# A minibinder against a Janibacter DUF4878 protein

A phenylalanine on a helix of the DUF4878 domain-containing protein from Janibacter lay among leucines and isoleucines, forming a hydrophobic surface bordered by acidic side chains. An 84-residue minibinder was modelled against this site. All structures and binding changes described here were computed rather than measured.

Target: MKKIATIIAASALTIGLAGCGGGNDAEKTVETFGQALKDKDFKTVCDTIDPELVKTIEAGSPDGQSCADAMKASEDELTGEIGEDDEINIVKSEIAEDEKTATVTVKNKDDKEQDIKLKKVEDSWKITF

Starting binder: NDEDKEVKKNIEKAVKIFKKLVKKLLKKYKDDPEKRKLLKKLAKKAKKSFKKKLKKNFLNTFFATFFAVVETFEQIEIIKKKLQ

Predicted complex (target, then binder):
């Protein structure tokens, strides 16, 4: 009973602990996406996004490329503004009560915030629209 | 202002990718003048549509270009379906 109550409380505390960073798996997905872009690891980029987005990218490829190959063909556009010292700045996250959707709030260097939506797909958090 | 410059830059990157993808499709239809004409019409319409969509969504460097790229692939998918 204490472990069950602790798990429930930890979930609530994670929602309430804005600005702690890296405290939940939705935030880790966003961090992994950002690092993968910096590393030009397009396989990992494609693994961190919603499979429906992957299907869209592959269906849109004129040559029938995989998601990773399609992203690599756009490498300059995707990564050209990302320096080695740039990082995703996570300020907070909210996981919905059903634990199937999440919002991770990031900011740029001008302190302007943007909400990144995620959904849970087969026990993994994926970035979506 | 700086936000308008950043949004404009992201739109220009998306347009660049979109033009490359349309160019590849045009090569596939090099011997089909009617589909080439239709493709050019659809590409012009799609470019206008996704530029409007992209104006809504940009602040963060890691995500802005990524979402713009995904949008270009979505528009090419729509075009491919209409050419079938």
């Amino acid at each position: 009973m204490k472990k069950i109550a602790t798990i429930i409380a930890a979930s609530a505390l994670t929602i309430g602990l804005a600005g702690c960073g890296g405290g939940n798996d939705a935030e880790k997905t966003v961090e992994t996406f950002g690092q993968a872009l910096k590393d030009k690891d397009f396989k990992t980029v494609c693994d961190t996004i919603d499979p429906e987005l992957v299907k869209t990218i592959e269906a849109g490829s004129p040559d029938g490329q995989s998601c990773a190959d399609a992203m690599k063909a756009s490498e300059d556009e995707l990564t050209g503004e990302i320096g080695e010292d740039d990082e995703i700045n996570i300020v907070k996250s909210e996981i919905a009560e059903d634990e199937k959707t999440a919002t991770v709030t990031v900011k740029n260097k001008d302190d302007k915030e943007q909400d990144i939506k995620l959904k849970k797909v087969e026990d993994s958090w994926k970035i979506t629209f | 202002n700086d936000e308008d410059k950043e949004v404009k830059k992201n739109i220009e990157k998306a347009v660049k990718i979109f033009k490359k993808l349309v160019k590849k499709l045009l090569k596939k239809y090099k011997d089909d003048p009617e589909k080439r004409k239709l493709l050019k019409k659809l590409a012009k319409k799609a470019k206008k549509s996704f530029k409007k969509k992209l104006k809504k969504n940009f602040l963060n460097t890691f995500f802005a270009t990524f979402f713009a790229v995904v949008e270009t692939f979505e528009q090419i998918e729509i075009i491919k379906k209409k050419l079938q």

The binder's third helix covered the hydrophobic surface, with its first helix alongside. Each round mutated the parent sequence, the best binder so far, and was judged against it. Mutated residues belong to the binder, and their contact partners to the target.

## Round 1: p.Phe63Ser + p.Lys80Arg

Phe63, in the third helix, lay against target Phe33, Ile88, Val106 and Ile116, while Lys80 hydrogen-bonded to the backbone of Ala59 and Ser61. With these mutations, predicted binding went down, and the parent stayed. Arg80 kept the bonds, but Ser63 only grazed Ile116, so lost hydrophobic packing was the likelier cause.

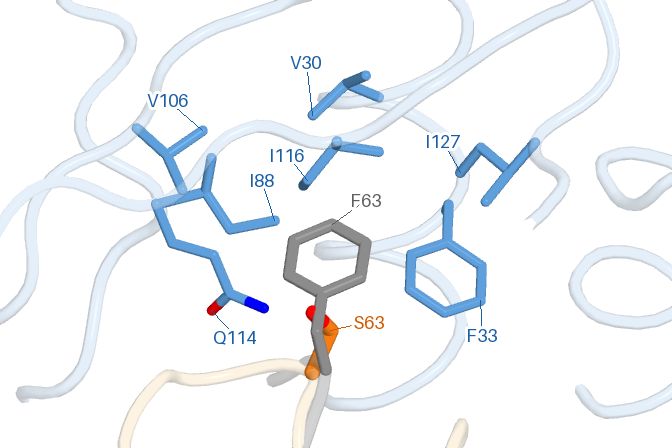
The p.Phe63Ser mutation (old side chain gray, new orange) near target Phe33, Ile88 and Ile116 (blue). These views use one predicted model apiece and draw its polar contacts as dashes; a bond that most other predictions lack is treated as absent in the text.

## Round 2: p.Leu59Pro + p.Ile76Val

Leu59, in the loop before the third helix, brushed target Asn108 and Gln114, and Ile76 rested on Gly60. The takeaway was improved predicted binding, and both mutations were carried forward. Pro59 met Lys112 and Gln114 and hydrogen-bonded through its backbone to Asn108, while Val76 still touched Gly60. Proline may have steadied the loop.

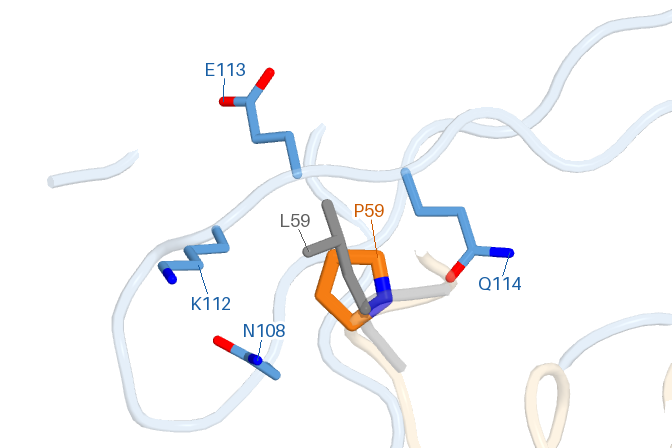
The p.Leu59Pro mutation near target Asn108, Lys112 and Gln114.

## Round 3: p.Pro59Lys + p.Phe63Leu + p.Val70Ile + p.Lys80Tyr

Pro59 and Lys80 held their hydrogen bonds, Phe63 its hydrophobic cluster, and Val70 touched target Ile57 and Phe129. These mutations lowered predicted affinity sharply and were discarded. Ile70 added Leu53, but Lys59 found no stable partner, Leu63 lost Ile88 and Ile127, and Tyr80 made no backbone bonds. Several losses probably combined.

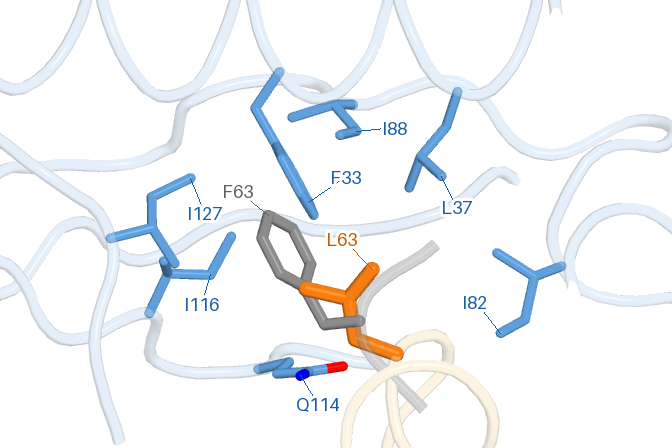
The p.Phe63Leu mutation near target Phe33, Ile88 and Ile116.

## Round 4: p.Ile17Val + p.Thr61Lys

Ile17, in the first helix, touched target Ser74 and Glu77, while Thr61 scarcely reached Glu81. The predicted verdict was stabilizing for binding, and this variant became the parent. Val17 retained only Glu77, but Lys61 formed a salt bridge with Asp86 and bonded to the Glu81 backbone. A positive charge plausibly suited this acidic loop.

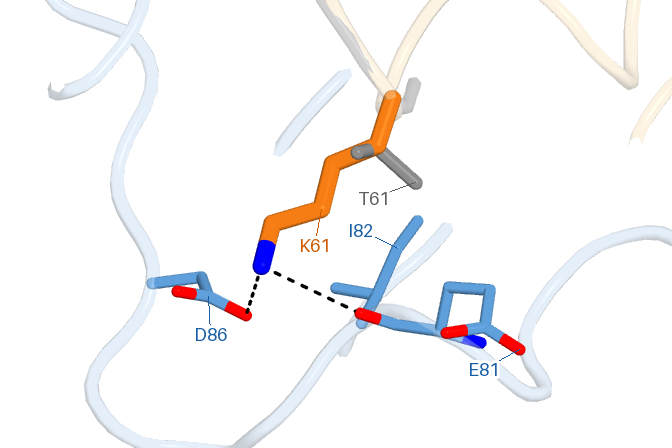
The p.Thr61Lys mutation near target Glu81 and Asp86.

## Round 5: p.Glu3Gln + p.Phe63Leu + p.Phe67Gly + p.Val69Thr

Glu3 paired with target Lys112, Phe63 met Phe33, Ile88 and Ile116, Phe67 covered Ile127 and Phe129, and Val69 touched Leu78. Once all were replaced, predicted binding fell steeply, so the parent stood. Thr69 kept its contact, but Gln3 lost the salt bridge, Leu63 left Phe33 and Ile88, and Gly67 had no lasting partner. Removing two rings probably hollowed the interface, and glycine also tends to weaken helices.

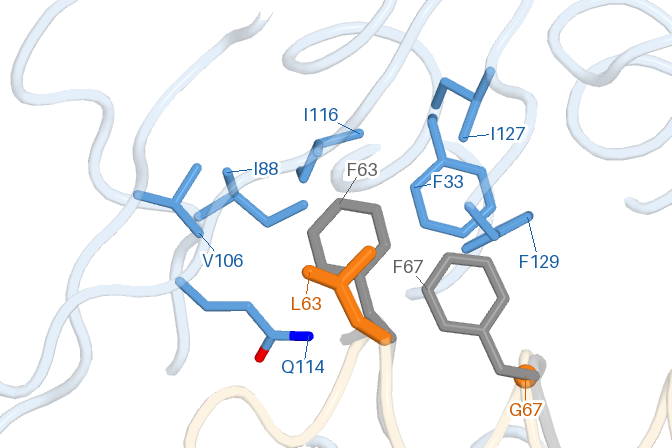
The p.Phe63Leu + p.Phe67Gly mutations near target Phe33, Ile116 and Phe129.

## Round 6: p.Lys13Arg + p.Phe62Ile

Lys13 formed a salt bridge with target Glu81, and Phe62 spanned Gly34, Lys38, Ile82 and residues 86–88. The upshot was that predicted binding held steady, and neither mutation was kept. Arg13 lost the bridge, while Ile62 touched Leu37, Ile82, Asp86 and Ile88. Position 62 apparently did not require a ring.

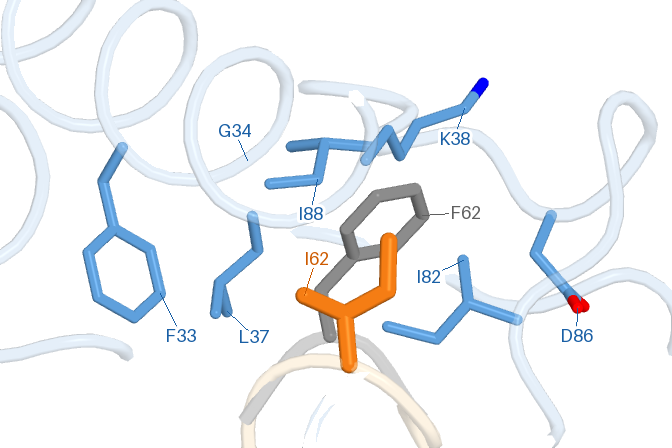
The p.Phe62Ile mutation near target Leu37, Ile82 and Ile88.

## Round 7: p.Phe66Leu + p.Lys80Arg

Phe66 sat among target Phe33, Val45, Ile49, Met71 and Leu78, and Lys80 bonded to the backbone. The pair left predicted affinity essentially unchanged and was not adopted. Leu66 reached Phe33, Ile49 and Phe129, apparently an adequate substitute. Arg80 preserved its bonds, which supported blaming Ser63 in round 1.

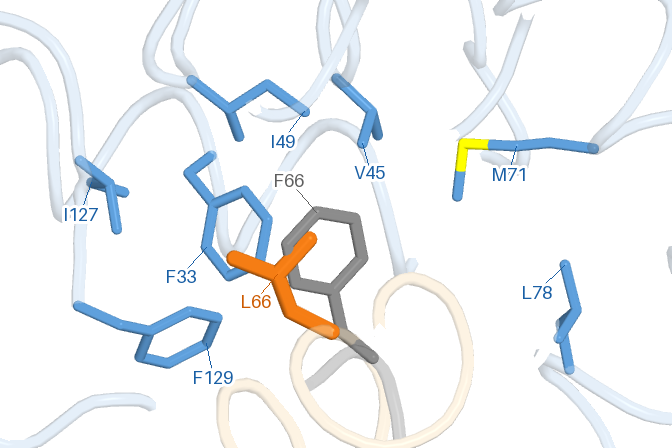
The p.Phe66Leu mutation near target Phe33, Ile49 and Phe129.

## Round 8: p.Lys16Tyr + p.Glu77Gln

Lys16 leaned on target Glu77, while the binder's own Glu77 touched Ala59. The computed verdict was neutral for binding, and the parent remained. Both replacements kept the same partners, suggesting that neither charge was essential.

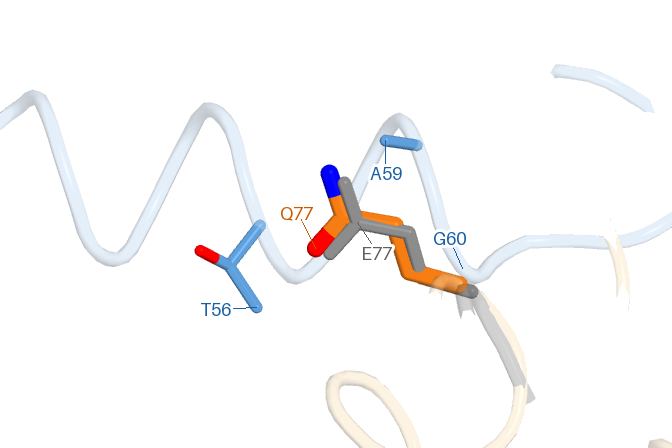
The binder's p.Glu77Gln mutation near target Ala59.

## Round 9: p.Asn60Gln + p.Lys61Asn + p.Phe66Tyr + p.Val69Leu

Asn60 bonded through its backbone to target Gln114, Lys61 paired with Asp86, Phe66 occupied its hydrophobic pocket, and Val69 touched Leu78. When these changed, predicted binding dropped greatly, and the variant was rejected. Gln60 and Leu69 reached new partners, but Asn61 abandoned Asp86 and Tyr66 brought a hydroxyl among nonpolar residues. Either could have been costly.

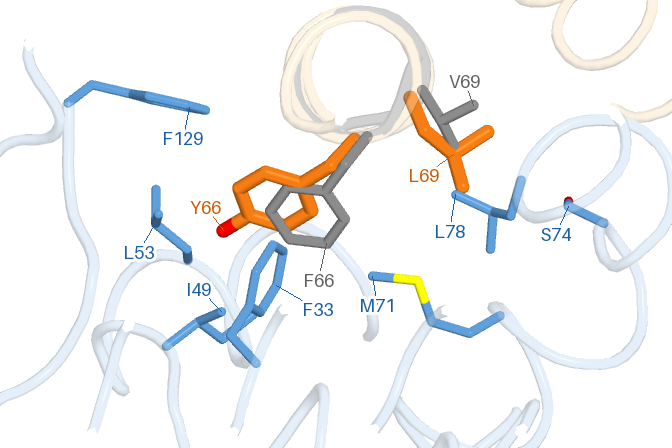
The p.Phe66Tyr + p.Val69Leu mutations near target Phe33, Met71 and Leu78.

## Round 10: p.Lys16Arg + p.Phe62Arg + p.Phe66Leu + p.Glu77Ala

Lys16 touched target Glu77, Phe62 lay between Gly34 and the Asp86 loop, Phe66 adjoined Phe33, and binder Glu77 met Ala59. The result was better predicted binding, and all four entered the parent. Arg62 formed a salt bridge with Asp86 and hydrogen bonds to the backbone of Gly34, Gly83 and Asp86. Arg16 and Ala77 kept their partners, and Leu66 sat as in round 7. Arginine's polar network was a plausible source of the gain, although it was never tested alone.

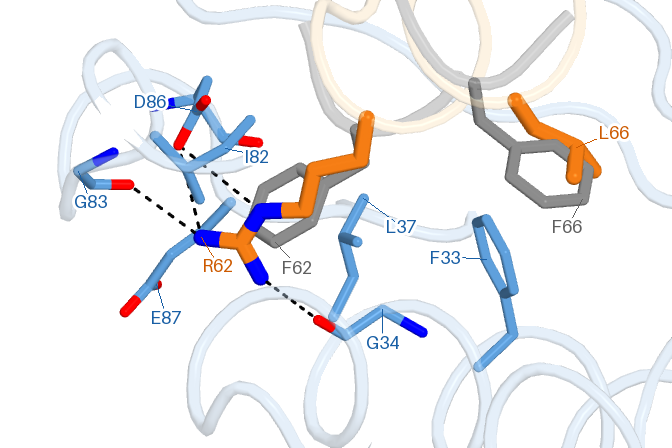
The p.Phe62Arg + p.Phe66Leu mutations near target Phe33, Gly34 and Asp86.

## Round 11: p.Lys24Val + p.Lys61Trp + p.Arg62Thr + p.Val76Ser

Lys24 paired with target Asp63, Lys61 and Arg62 engaged Asp86, and Val76 rested on Gly60. The mutations reduced predicted affinity and were dropped. The binder shifted, with Trp61 facing Ile88 and the target's strands and Ser76 bonding to the Gly60 backbone. These gains apparently failed to offset the salt bridges missing from Val24 and Thr62.

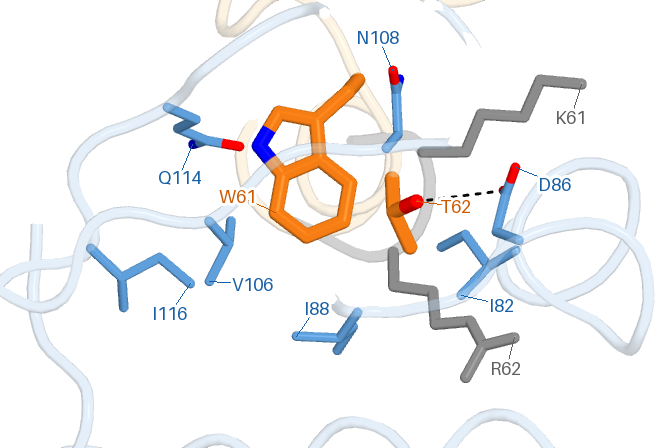
The p.Lys61Trp + p.Arg62Thr mutations near target Asp86, Ile88 and Gln114.

## Round 12: p.Thr65Ala + p.Lys80Ile

Thr65 contacted target Leu37 and Leu78, and Lys80 bonded to the Ala59 and Ser61 backbone. The pair was predicted to destabilize binding, leaving the parent in place. Ala65 hardly reached the target, and Ile80 touched Gly60 but had no side-chain donor for hydrogen bonds. Both losses may have mattered.

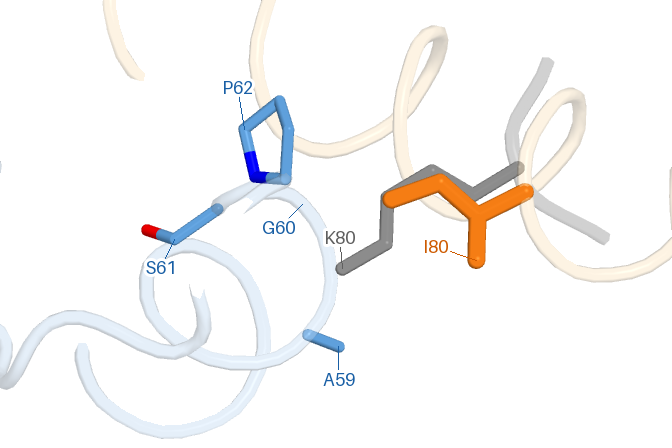
The p.Lys80Ile mutation near target Ala59, Gly60 and Ser61.

## Round 13: p.Glu3Asp + p.Val17Ser + p.Lys28Arg + p.Leu66Phe

Glu3 paired with target Lys112, Val17 touched Ser74 and Glu77, Lys28 bonded to the Pro62 backbone, and Leu66 met Phe33, Ile49 and Phe129. With these substitutions, predicted binding went far down, and none was retained. Asp3 kept its bridge but approached the like-charged Asp110, Ser17 bonded to Ser74, Arg28 kept its bond with less packing, and Phe66 regained its earlier partners. The contacts did not readily explain so large a loss.

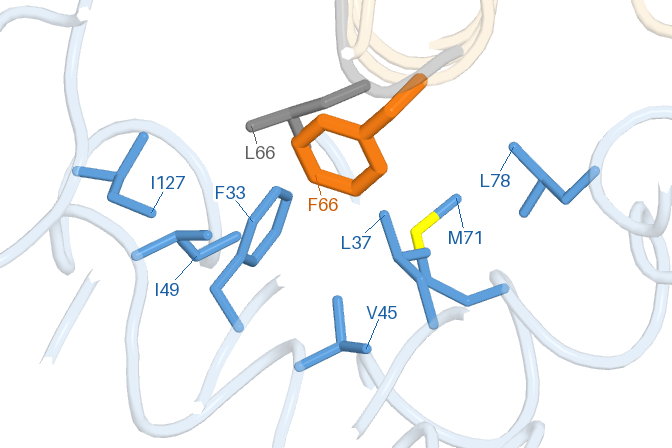
The p.Leu66Phe mutation near target Phe33, Val45 and Met71.

## Round 14: p.Lys28Tyr + p.Ala77Asn

Lys28, on the first helix, lay against target Pro62 and bonded to its backbone, while Ala77 touched Ala59. Here predicted binding deteriorated markedly, and the parent was kept. Asn77 still met Ala59, but Tyr28 made no consistent contact. Losing the hold on Pro62 may have contributed, as may asparagine's poor fit to helices.

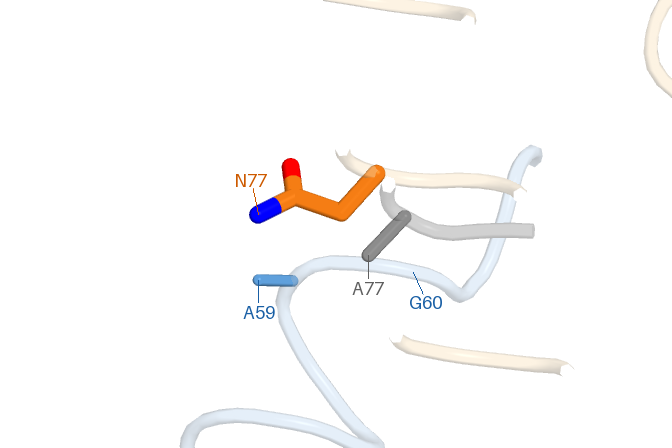
The p.Ala77Asn mutation near target Ala59 and Gly60.

## Round 15: p.Leu25Ile + p.Lys61Phe

Leu25 touched target Pro62, and Lys61 lay against Asp86. These changes cut predicted affinity severely and were set aside. Ile25 kept its partner, whereas Phe61 met Ile116 instead of Asp86. As with asparagine and tryptophan, an uncharged residue here seemed poorly matched to the acidic loop.

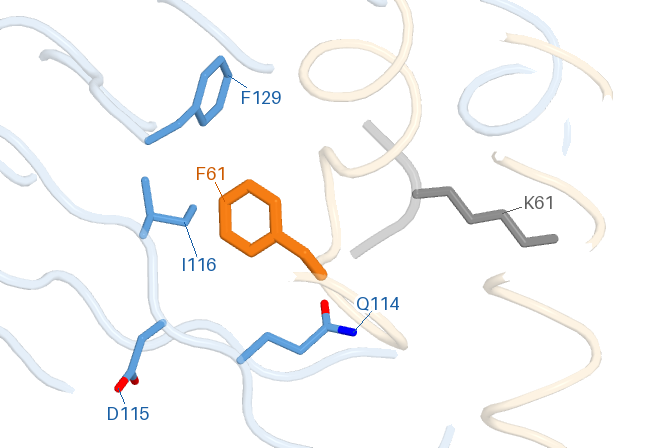
The p.Lys61Phe mutation near target Gln114 and Ile116, with the old binder laid onto the new pose.

## Round 16: p.Glu3Ser + p.Phe58His + p.Arg62Trp + p.Lys80Leu

Glu3 paired with target Lys112, Phe58 touched Gln114 and Phe129, and Arg62 and Lys80 donated hydrogen bonds to the target backbone. The modelled verdict was destabilizing for binding, so the parent remained. His58 traded packing for a backbone bond to Gln114, and Ser3 and Leu80 largely disengaged. Trp62 packed broadly without arginine's bonds, suggesting that bulk could not replace the lost polar contacts.

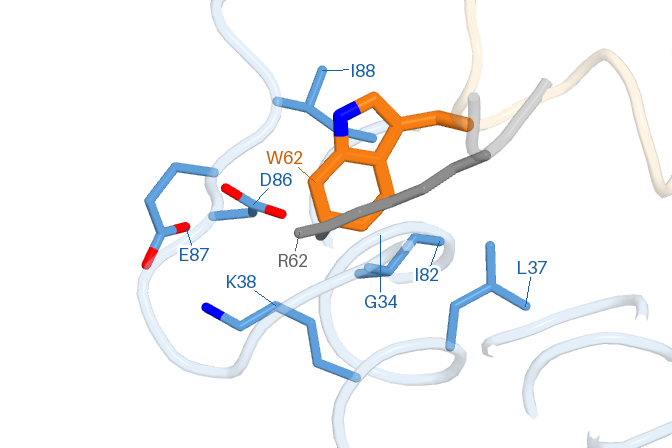
The p.Arg62Trp mutation near target Gly34, Lys38 and Asp86.

## Round 17: p.Lys28Arg + p.Phe73Ile

Lys28 held target Pro62, while Phe73 spanned Ile57, Gly60, Ser61 and Ala70. After these mutations, predicted binding declined sharply, and they were rejected. Arg28 exchanged Pro62 for a salt bridge with Asp63, and Ile73 reached only Ile57 and Gly60. The smaller footprint may have hurt, but every replacement of Lys28 had also accompanied a large loss.

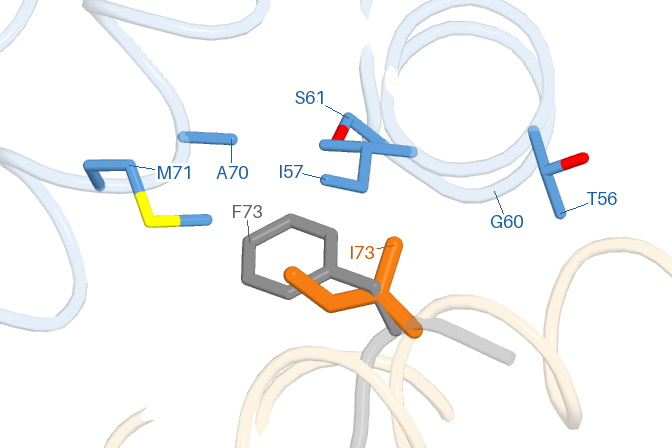
The p.Phe73Ile mutation near target Ile57, Gly60 and Ala70.

## The resulting binder

The best design came from round 10 and carried p.Lys16Arg + p.Ile17Val + p.Leu59Pro + p.Thr61Lys + p.Phe62Arg + p.Phe66Leu + p.Ile76Val + p.Glu77Ala. Its interface was confidently modelled, and its predicted binding far exceeded that of the starting binder.

Final binder: NDEDKEVKKNIEKAVRVFKKLVKKLLKKYKDDPEKRKLLKKLAKKAKKSFKKKLKKNFPNKRFATLFAVVETFEQVAIIKKKLQ

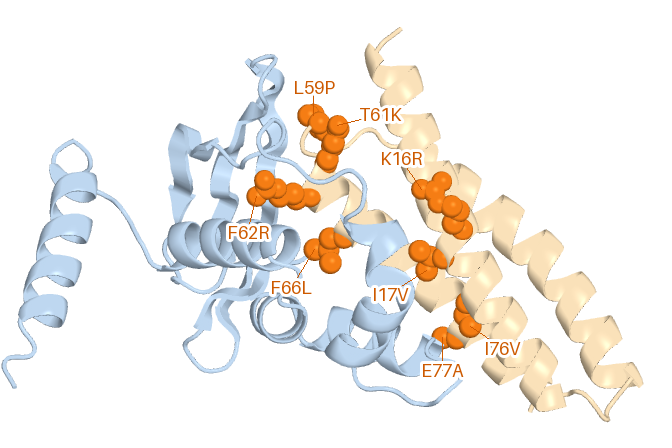
The final complex, with the target pale blue, the binder pale orange and side chains that differ from the start as orange spheres.

## What the target wanted

The predictions favored a hydrophobic third helix with polar anchors at each end, although grouped mutations left individual contributions uncertain. Binder Phe63, Phe67 and Phe73 covered the surface around target Phe33, Phe129 and Ile57, while position 66 accepted leucine or, in earlier parents, phenylalanine.

At one end, the models preferred binder Pro59 against the target's strands, with Lys61 and Arg62 facing Asp86. At the other, they favored lysine or arginine at binder position 80 for the backbone of target Ala59 and Ser61, and binder Lys28 beside target Pro62. The changes to avoid, on these predictions, were shrinking the three phenylalanines, replacing Lys28, and exchanging the basic anchors for uncharged side chains, however bulky.